The target is a Verrucomicrobiota protein containing an AMP-activated protein kinase glycogen-binding domain. Its site combines several strands with two loops, one carrying a proline and the other a pair of glycines.

Target sequence: MKWNRLRRKNMKTKGEKVYTSFELKAPSAEEVMVCGDFTEWESKARRLRRLKSGLWKATLKLPRGDHQYRFKVDGMWLNDPSCSGQIDNGLGGLNSIVTVE

Starting antibody Fv: VH: QVQLQQSGPDVVRPGVSVKISCKGSGYTFTSYTMHWVKQSHAKSLEWIGVIWPLVEEPKYNQKFKGKAAITVDKSSSTAYLELARLTSEDSAIYYCASVSQDTGHLYWGQGTSVTVSS VL: DIVLTQSPATLSVTPGDSVSLSCRASQTIRNFLHWYQQKSHESPRLLIKYASTLESGIPSRFSGSGSGTDFTLSINSVETEDFGMYFCQQVRNYPRTFGAGTKLELK

Co-folded model of the target and the binder:
Amino acid sequence: MKWNRLRRKNMKTKGEKVYTSFELKAPSAEEVMVCGDFTEWESKARRLRRLKSGLWKATLKLPRGDHQYRFKVDGMWLNDPSCSGQIDNGLGGLNSIVTVE
Amino acid sequence: QVQLQQSGPDVVRPGVSVKISCKGSGYTFTSYTMHWVKQSHAKSLEWIGVIWPLVEEPKYNQKFKGKAAITVDKSSSTAYLELARLTSEDSAIYYCASVSQDTGHLYWGQGTSVTVSS
Amino acid sequence: DIVLTQSPATLSVTPGDSVSLSCRASQTIRNFLHWYQQKSHESPRLLIKYASTLESGIPSRFSGSGSGTDFTLSINSVETEDFGMYFCQQVRNYPRTFGAGTKLELK
């Protein structure tokens, strides 16, 4: 399938992985997850750690390049407010983009 | 049947503040982002900022920091734009616009005219 | 800030003509460009999202193309209801920015 070949081509040039920080200010939240191409979306979603300030954080090691993601806040989807880039996910919604350099 | 109903027009003196409301209906308020846009003449559109109602986190165009404050009241599905220390340059039509994070659908309010006169 | 330059500023046409409106970005915005129509005394109306995706309810005579820095809105066989202002908006970066608009008017 053309779709599958494009996905495989994109994964073929896996580069050096770099520590990448994900942060969300959500003091009233009880759970924050980050979900992206690098977590196989919900399958391996990563839980963020809540600091006393109400800031949630996680650090992941990602290959260089563009990665798509969203937060899941108490079961509800949220694009990253700190991120300027967004992309149509092909399903009528938007994903946040982080560029790992 | 998504609707964004904005508050009515304001005529105000220089130096005061105004607060514009935008009430959303027909959708889940916390699953959309809410944007504010200024149109000072029919041809000049400026993005003021956005708020994520789920986490009540605003982001501003730097040009409007100190001028604009964006807030929400989730219980009433209403977003607010407050404009401080108004001058004649603030006279414009102000629009709210809502964007679904799930579908990408975009809806505009009807606009609120603000006129600053001495 | 990303600057969007629209051209021409004004386009005078007769109904039935086919036209193209240009929007050029000061840096690459990939396909993160929306096109809006605004008629007199009305809110803007989304026509095209992400450079080329026609919004639901918009007539098929409207189409969008381009990526990177150069984008085009095309109107096949202009109808009298199409007269008004047309704006592009980039949604790649914050702050979001708009072009100055192209006025489509009766010749």

All structures and binding outcomes here are computed predictions, not laboratory measurements. Numbering runs sequentially along each chain. Binder residues are marked heavy or light, and all others belong to the target. The starting design is the first running best.

## Step 1

Q: Heavy V55 rests on target L78, and light Y94 on C83 and S84. What does heavy V55A + light Y94Q do?

A: It is predicted to bind far worse and is dropped. No reliable binding arrangement emerges, perhaps because both replacements give up nonpolar surface.

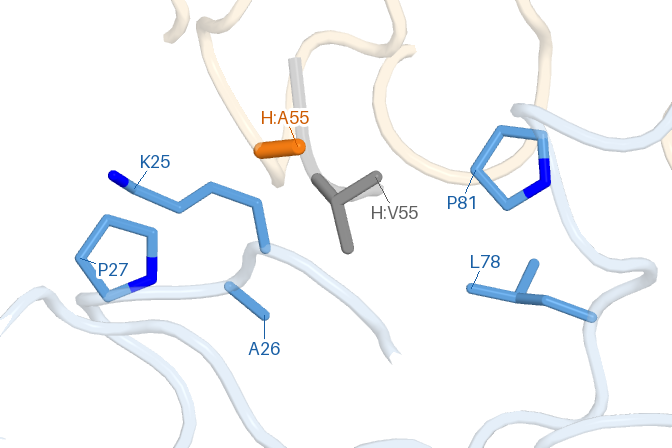
Heavy V55A near target L78 and P81, with the old side chain gray, the new one orange and target residues blue. Dashes in these pictures mark polar contacts in a single prediction; the text goes by what most predictions agree on, which may be fewer bonds.

## Step 2

Q: Heavy K59 hydrogen-bonds to the target's P81 backbone, and heavy G104 pairs backbones with G92. How does heavy K59T + heavy G104Q fare?

A: It underperforms badly in silico and is discarded. Its placement is uncertain: threonine may not reach P81, and glutamine may crowd a close backbone approach.

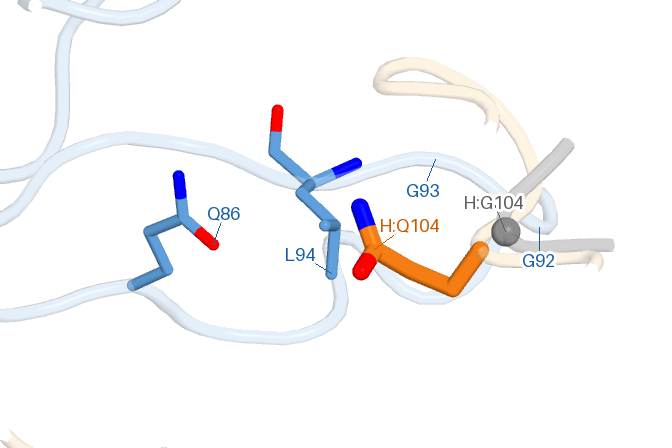
Heavy G104Q, overlaid on the earlier pose, with target Q86, G92, G93 and L94.

## Step 3

Q: Heavy W52 lies against target L78 and P81, while light E55 has no lasting contact. What follows from heavy W52F + light E55V?

A: The pair is predicted to be harmless but brings no gain, so the running best stays. Heavy F52 covers the same residues, suggesting that one aromatic ring suffices.

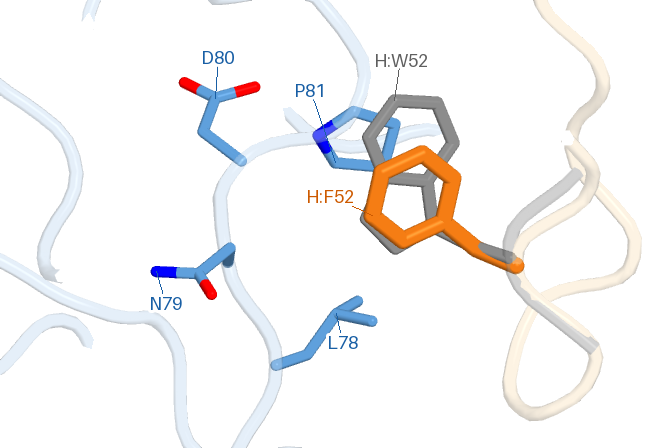
Heavy W52F with target L78, N79, D80 and P81.

## Step 4

Q: Heavy T103 pairs backbones with target G92, and light R92 grazes S84, G85, Q86 and I97. What about heavy T103S + light R92Y?

A: Predicted binding is about unchanged, and neither replacement is kept. Heavy S103 loses steady contact while light Y92 settles against I87, so a loss and a gain may cancel.

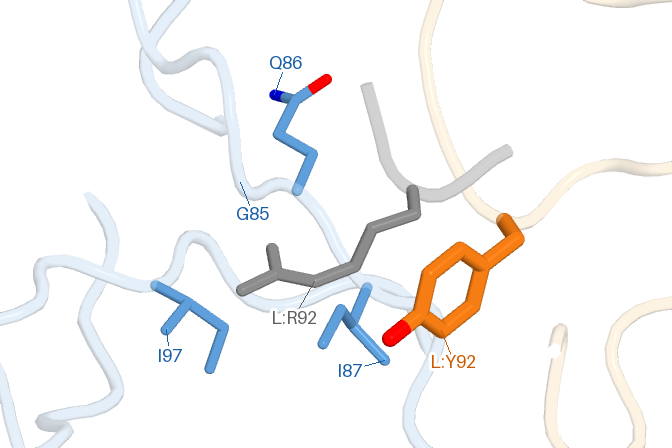
Light R92Y with target G85, Q86, I87 and I97.

## Step 5

Q: Heavy T103 bonds to target G92, light Y50 leans on L94, and light Y94 covers C83 and S84. What comes of heavy T103V + light Y50L + light Y94H?

A: The set is expected to reduce affinity sharply and is left behind. No dependable complex is modelled, possibly because two broad tyrosine surfaces go at once.

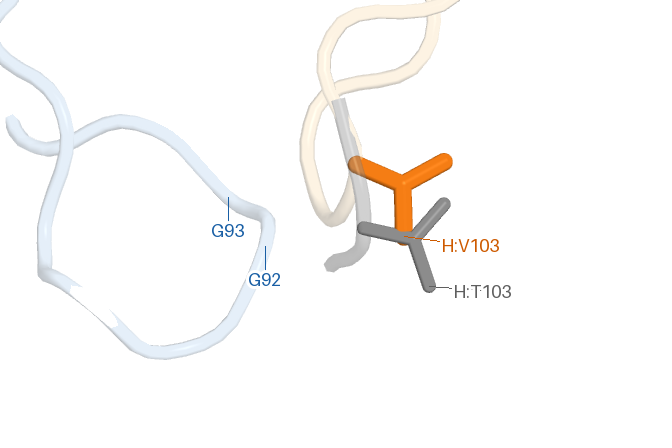
Heavy T103V with target G92 and G93.

## Step 6

Q: Heavy T103S + light Y94N alters the residues touching target G92, C83 and S84. How does it compare?

A: It is predicted to be very harmful and is not kept. The binder finds no clear placement. Since heavy T103S is tolerated in step 4, losing the light Y94 ring is the likelier cause.

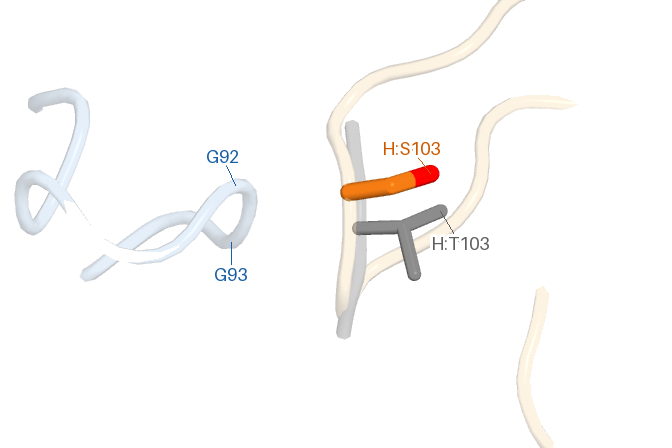
Heavy T103S, overlaid on the earlier pose, with target G92 and G93.

## Step 7

Q: Heavy Q101 touches target L78 and hydrogen-bonds with R70, N79 and L94. Heavy K59 bonds to P81, and light Y94 covers C83 and S84. What does heavy K59Y + heavy Q101K + light Y94N do?

A: It is predicted to diminish binding greatly and is dropped. Its contacts are unresolved. Light Y94N is again suspect, and the new lysine may be repelled by target R70.

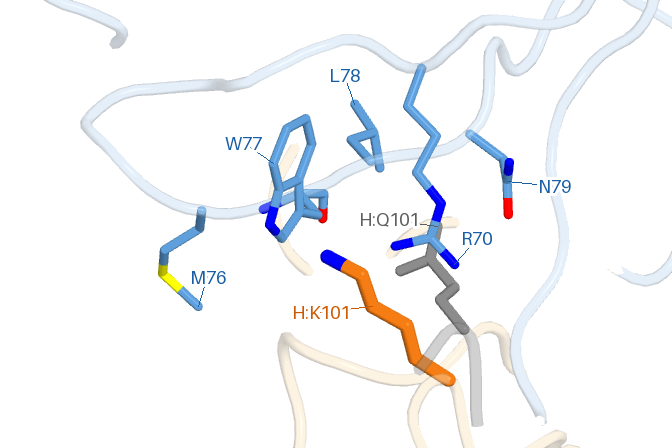
Heavy Q101K, overlaid on the earlier pose, with target R70, L78 and N79.

## Step 8

Q: Heavy T103 bonds to target G92, light R30 brushes D66, I87 and I97, and light V91 skims S84. How does heavy T103V + light R30E + light V91L fare?

A: It is predicted to bind far worse, so the running best holds. No trustworthy arrangement appears. Glutamate may repel target D66, or leucine may crowd S84.

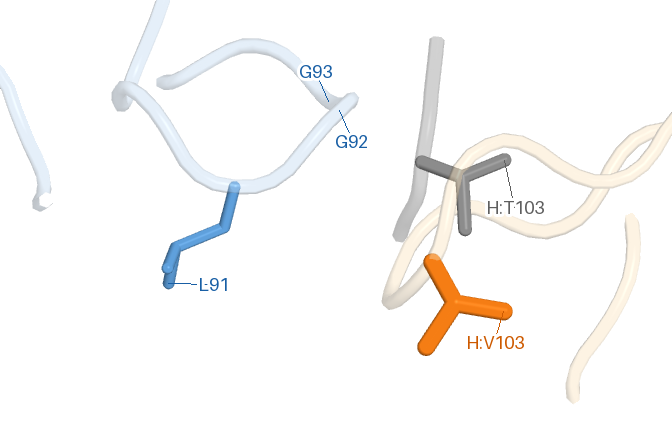
Heavy T103V with target L91, G92 and G93.

## Step 9

Q: Heavy T103 and light R30 have those same contacts, and light N93 grazes target S84. What about heavy T103I + light R30K + light N93R?

A: This underperforms in silico and is set aside. Heavy I103 only brushes L91 and G92, light K30 skims I87, and light R93 grazes S84 and G85. The lost G92 bond may contribute, though step 4 loses it without net cost.

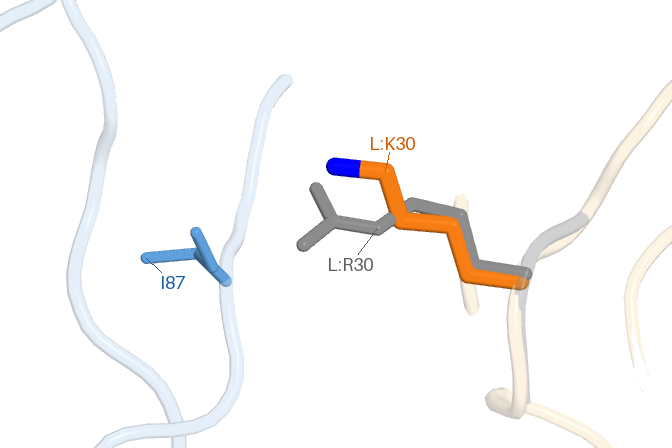
Light R30K with target I87, the old binder overlaid on the new pose.

## Step 10

Q: Heavy Q101 engages target R70, L78, N79 and L94, light Y94 covers C83 and S84, and light R96 brushes S84 and Q86. What follows from heavy Q101Y + light Y94T + light R96Q?

A: The trio is expected to reduce affinity severely and is discarded. No convincing complex forms, plausibly because both the amide bonding to N79 and the ring covering C83 are gone.

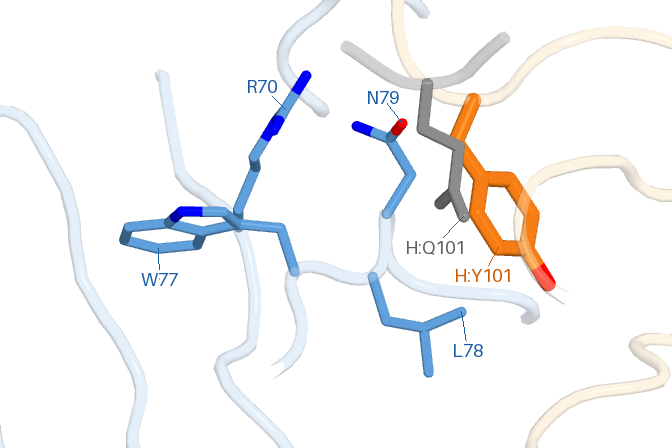
Heavy Q101Y with target R70, W77, L78 and N79.

## Step 11

Q: Heavy T28 has no lasting contact, heavy W52 lies on target L78 and P81, and light V91 skims S84. What comes of heavy T28N + heavy W52F + light V91T?

A: It is predicted to boost binding greatly and becomes the running best. Heavy F52 now spans L78, N79, D80 and P81, and the light T91 backbone hydrogen-bonds with S84 and G85. Heavy N28 still lacks steady contact. Heavy K59, heavy Q101 and light F32 gain packing, while heavy D102 loses its salt bridge to R70.

No replacement is isolated, but heavy W52F brings no gain in step 3. Threonine, shaped like valine but polar, may help seat the light loop against the target's backbone.

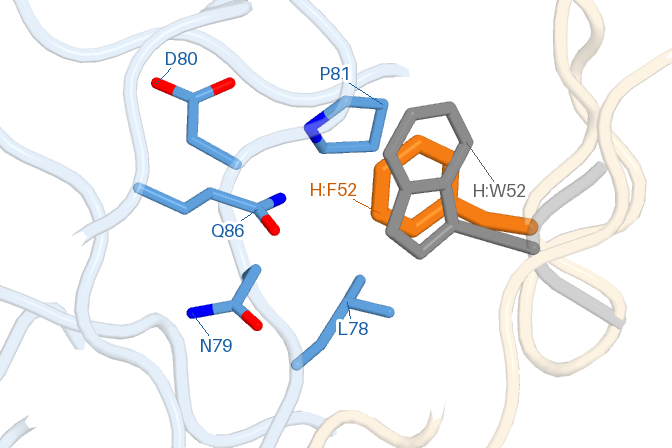
Heavy W52F with target L78, N79, D80, P81 and Q86.

## Step 12

Q: Heavy E57 now grazes target K25, light T91 bonds with S84 and G85, and light R92 bonds to T99. What does heavy E57F + light T91H + light R92S do?

A: It is predicted to be very harmful and is dropped. Heavy F57 meets K25 and P81, the light S92 backbone bonds to S84, and the R70 salt bridge returns. However, light H91 makes only glancing contact, and heavy F52 and heavy K59 lose some packing. Histidine may be too bulky here.

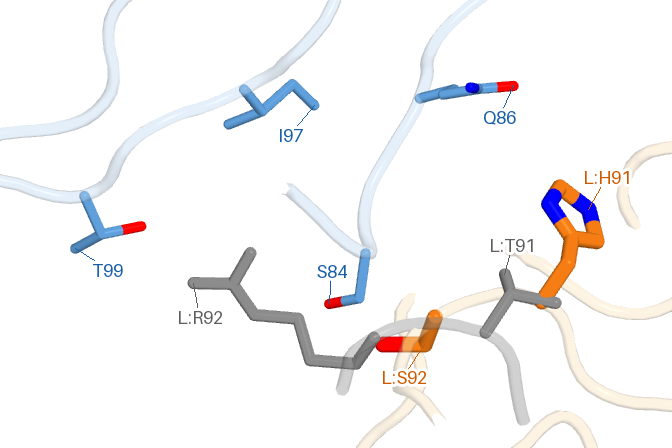
Light R92S and light T91H with target S84, Q86, I97 and T99.

## Step 13

Q: Heavy G104 now brushes target G92 and L94, while light R96 hydrogen-bonds to the backbone and side chain of S84. How does heavy G104D + light R96F compare?

A: It underperforms markedly in silico and is not kept. Heavy D104 pairs backbones with G92 and touches L94, and the R70 salt bridge returns. Light F96 merely rests on S84, light Y50 loses its bond to Q86, and heavy F52 leaves N79 and D80. The lost hydrogen bonds may outweigh the gains.

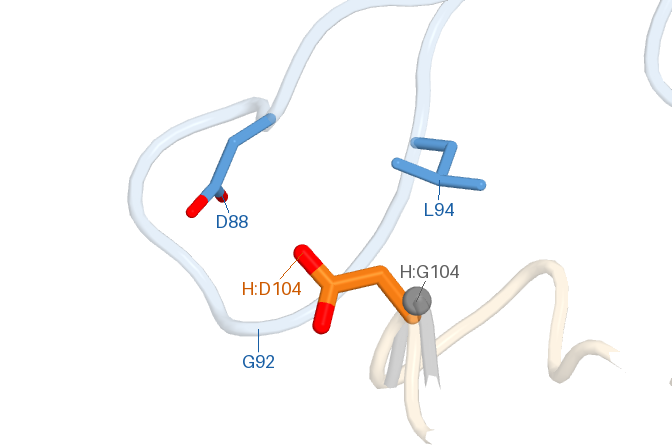
Heavy G104D with target D88, G92 and L94.

## Step 14

Q: Heavy K59 lies along target P81 and S82, and heavy V99 grazes L94. What about heavy K59R + heavy V99I?

A: The pair is predicted to bind better and joins the running best. Heavy R59 keeps the packing and adds a hydrogen bond to the P81 backbone. Heavy I99 still only grazes L94, while heavy G104 regains its G92 bond. Arginine's reach may let it pack and bond together, though isoleucine could also help by shaping its loop.

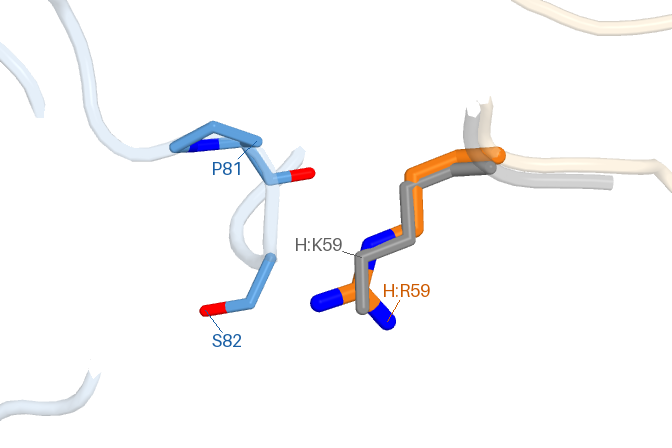
Heavy K59R with target P81 and S82.

## Step 15

Q: Heavy F52 covers target L78 through P81, heavy S100 skims L94, and heavy D102 now forms the R70 salt bridge and pairs backbones with G93. How does heavy F52G + heavy S100L + heavy D102L fare?

A: It is predicted to diminish binding drastically, and the running best stands. No reliable placement remains, probably because glycine removes the aromatic surface and leucine cannot pair with a charge.

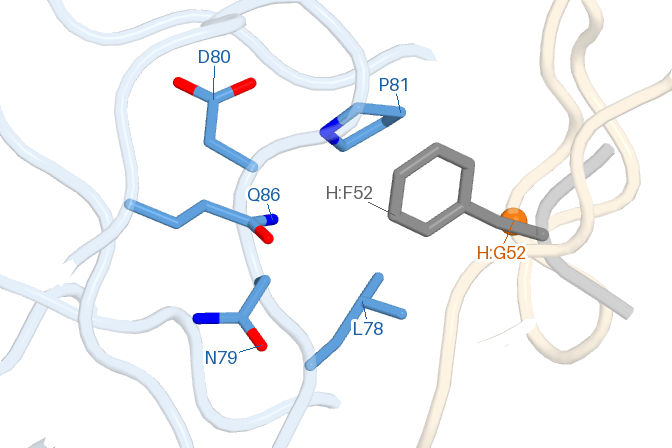
Heavy F52G with target L78, N79, D80, P81 and Q86.

## What the predictions favor

The overall best carries heavy T28N + heavy W52F + heavy K59R + heavy V99I + light V91T and is predicted to bind far better than the start.

Final sequence: VH: QVQLQQSGPDVVRPGVSVKISCKGSGYNFTSYTMHWVKQSHAKSLEWIGVIFPLVEEPRYNQKFKGKAAITVDKSSSTAYLELARLTSEDSAIYYCASISQDTGHLYWGQGTSVTVSS VL: DIVLTQSPATLSVTPGDSVSLSCRASQTIRNFLHWYQQKSHESPRLLIKYASTLESGIPSRFSGSGSGTDFTLSINSVETEDFGMYFCQQTRNYPRTFGAGTKLELK

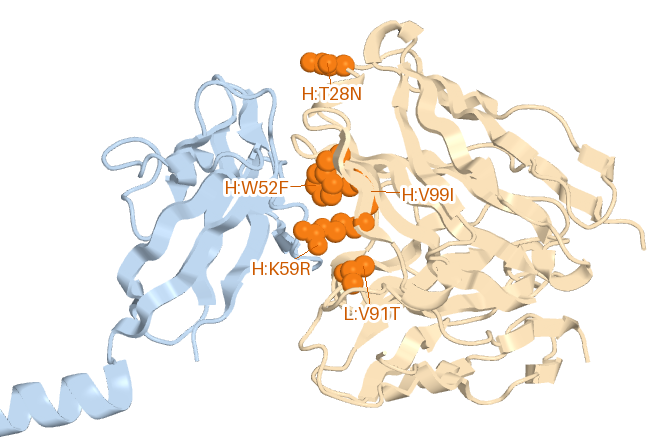
The final complex, with the target pale blue, the binder pale orange and side chains that differ from the start as orange spheres.

The predictions favor aromatic packing combined with hydrogen bonds to the target's backbone. Around target L78 and P81, that means a ring at heavy 52, nonpolar residues at heavy 54 and 55, and arginine at heavy 59. Around target S84, it means tyrosine at light 94, a compact threonine at light 91 and arginine at light 96. Heavy Q101 supplies an amide for N79, and the backbone of heavy 101 to 104 pairs with target G92 to L94.

Although replacements are only tested in groups, the predictions argue against removing those rings, enlarging light 91 or heavy 104, and making heavy 103 nonpolar. Added contacts alone are a poor guide: two variants regain the salt bridge to target R70 yet are predicted to bind far worse.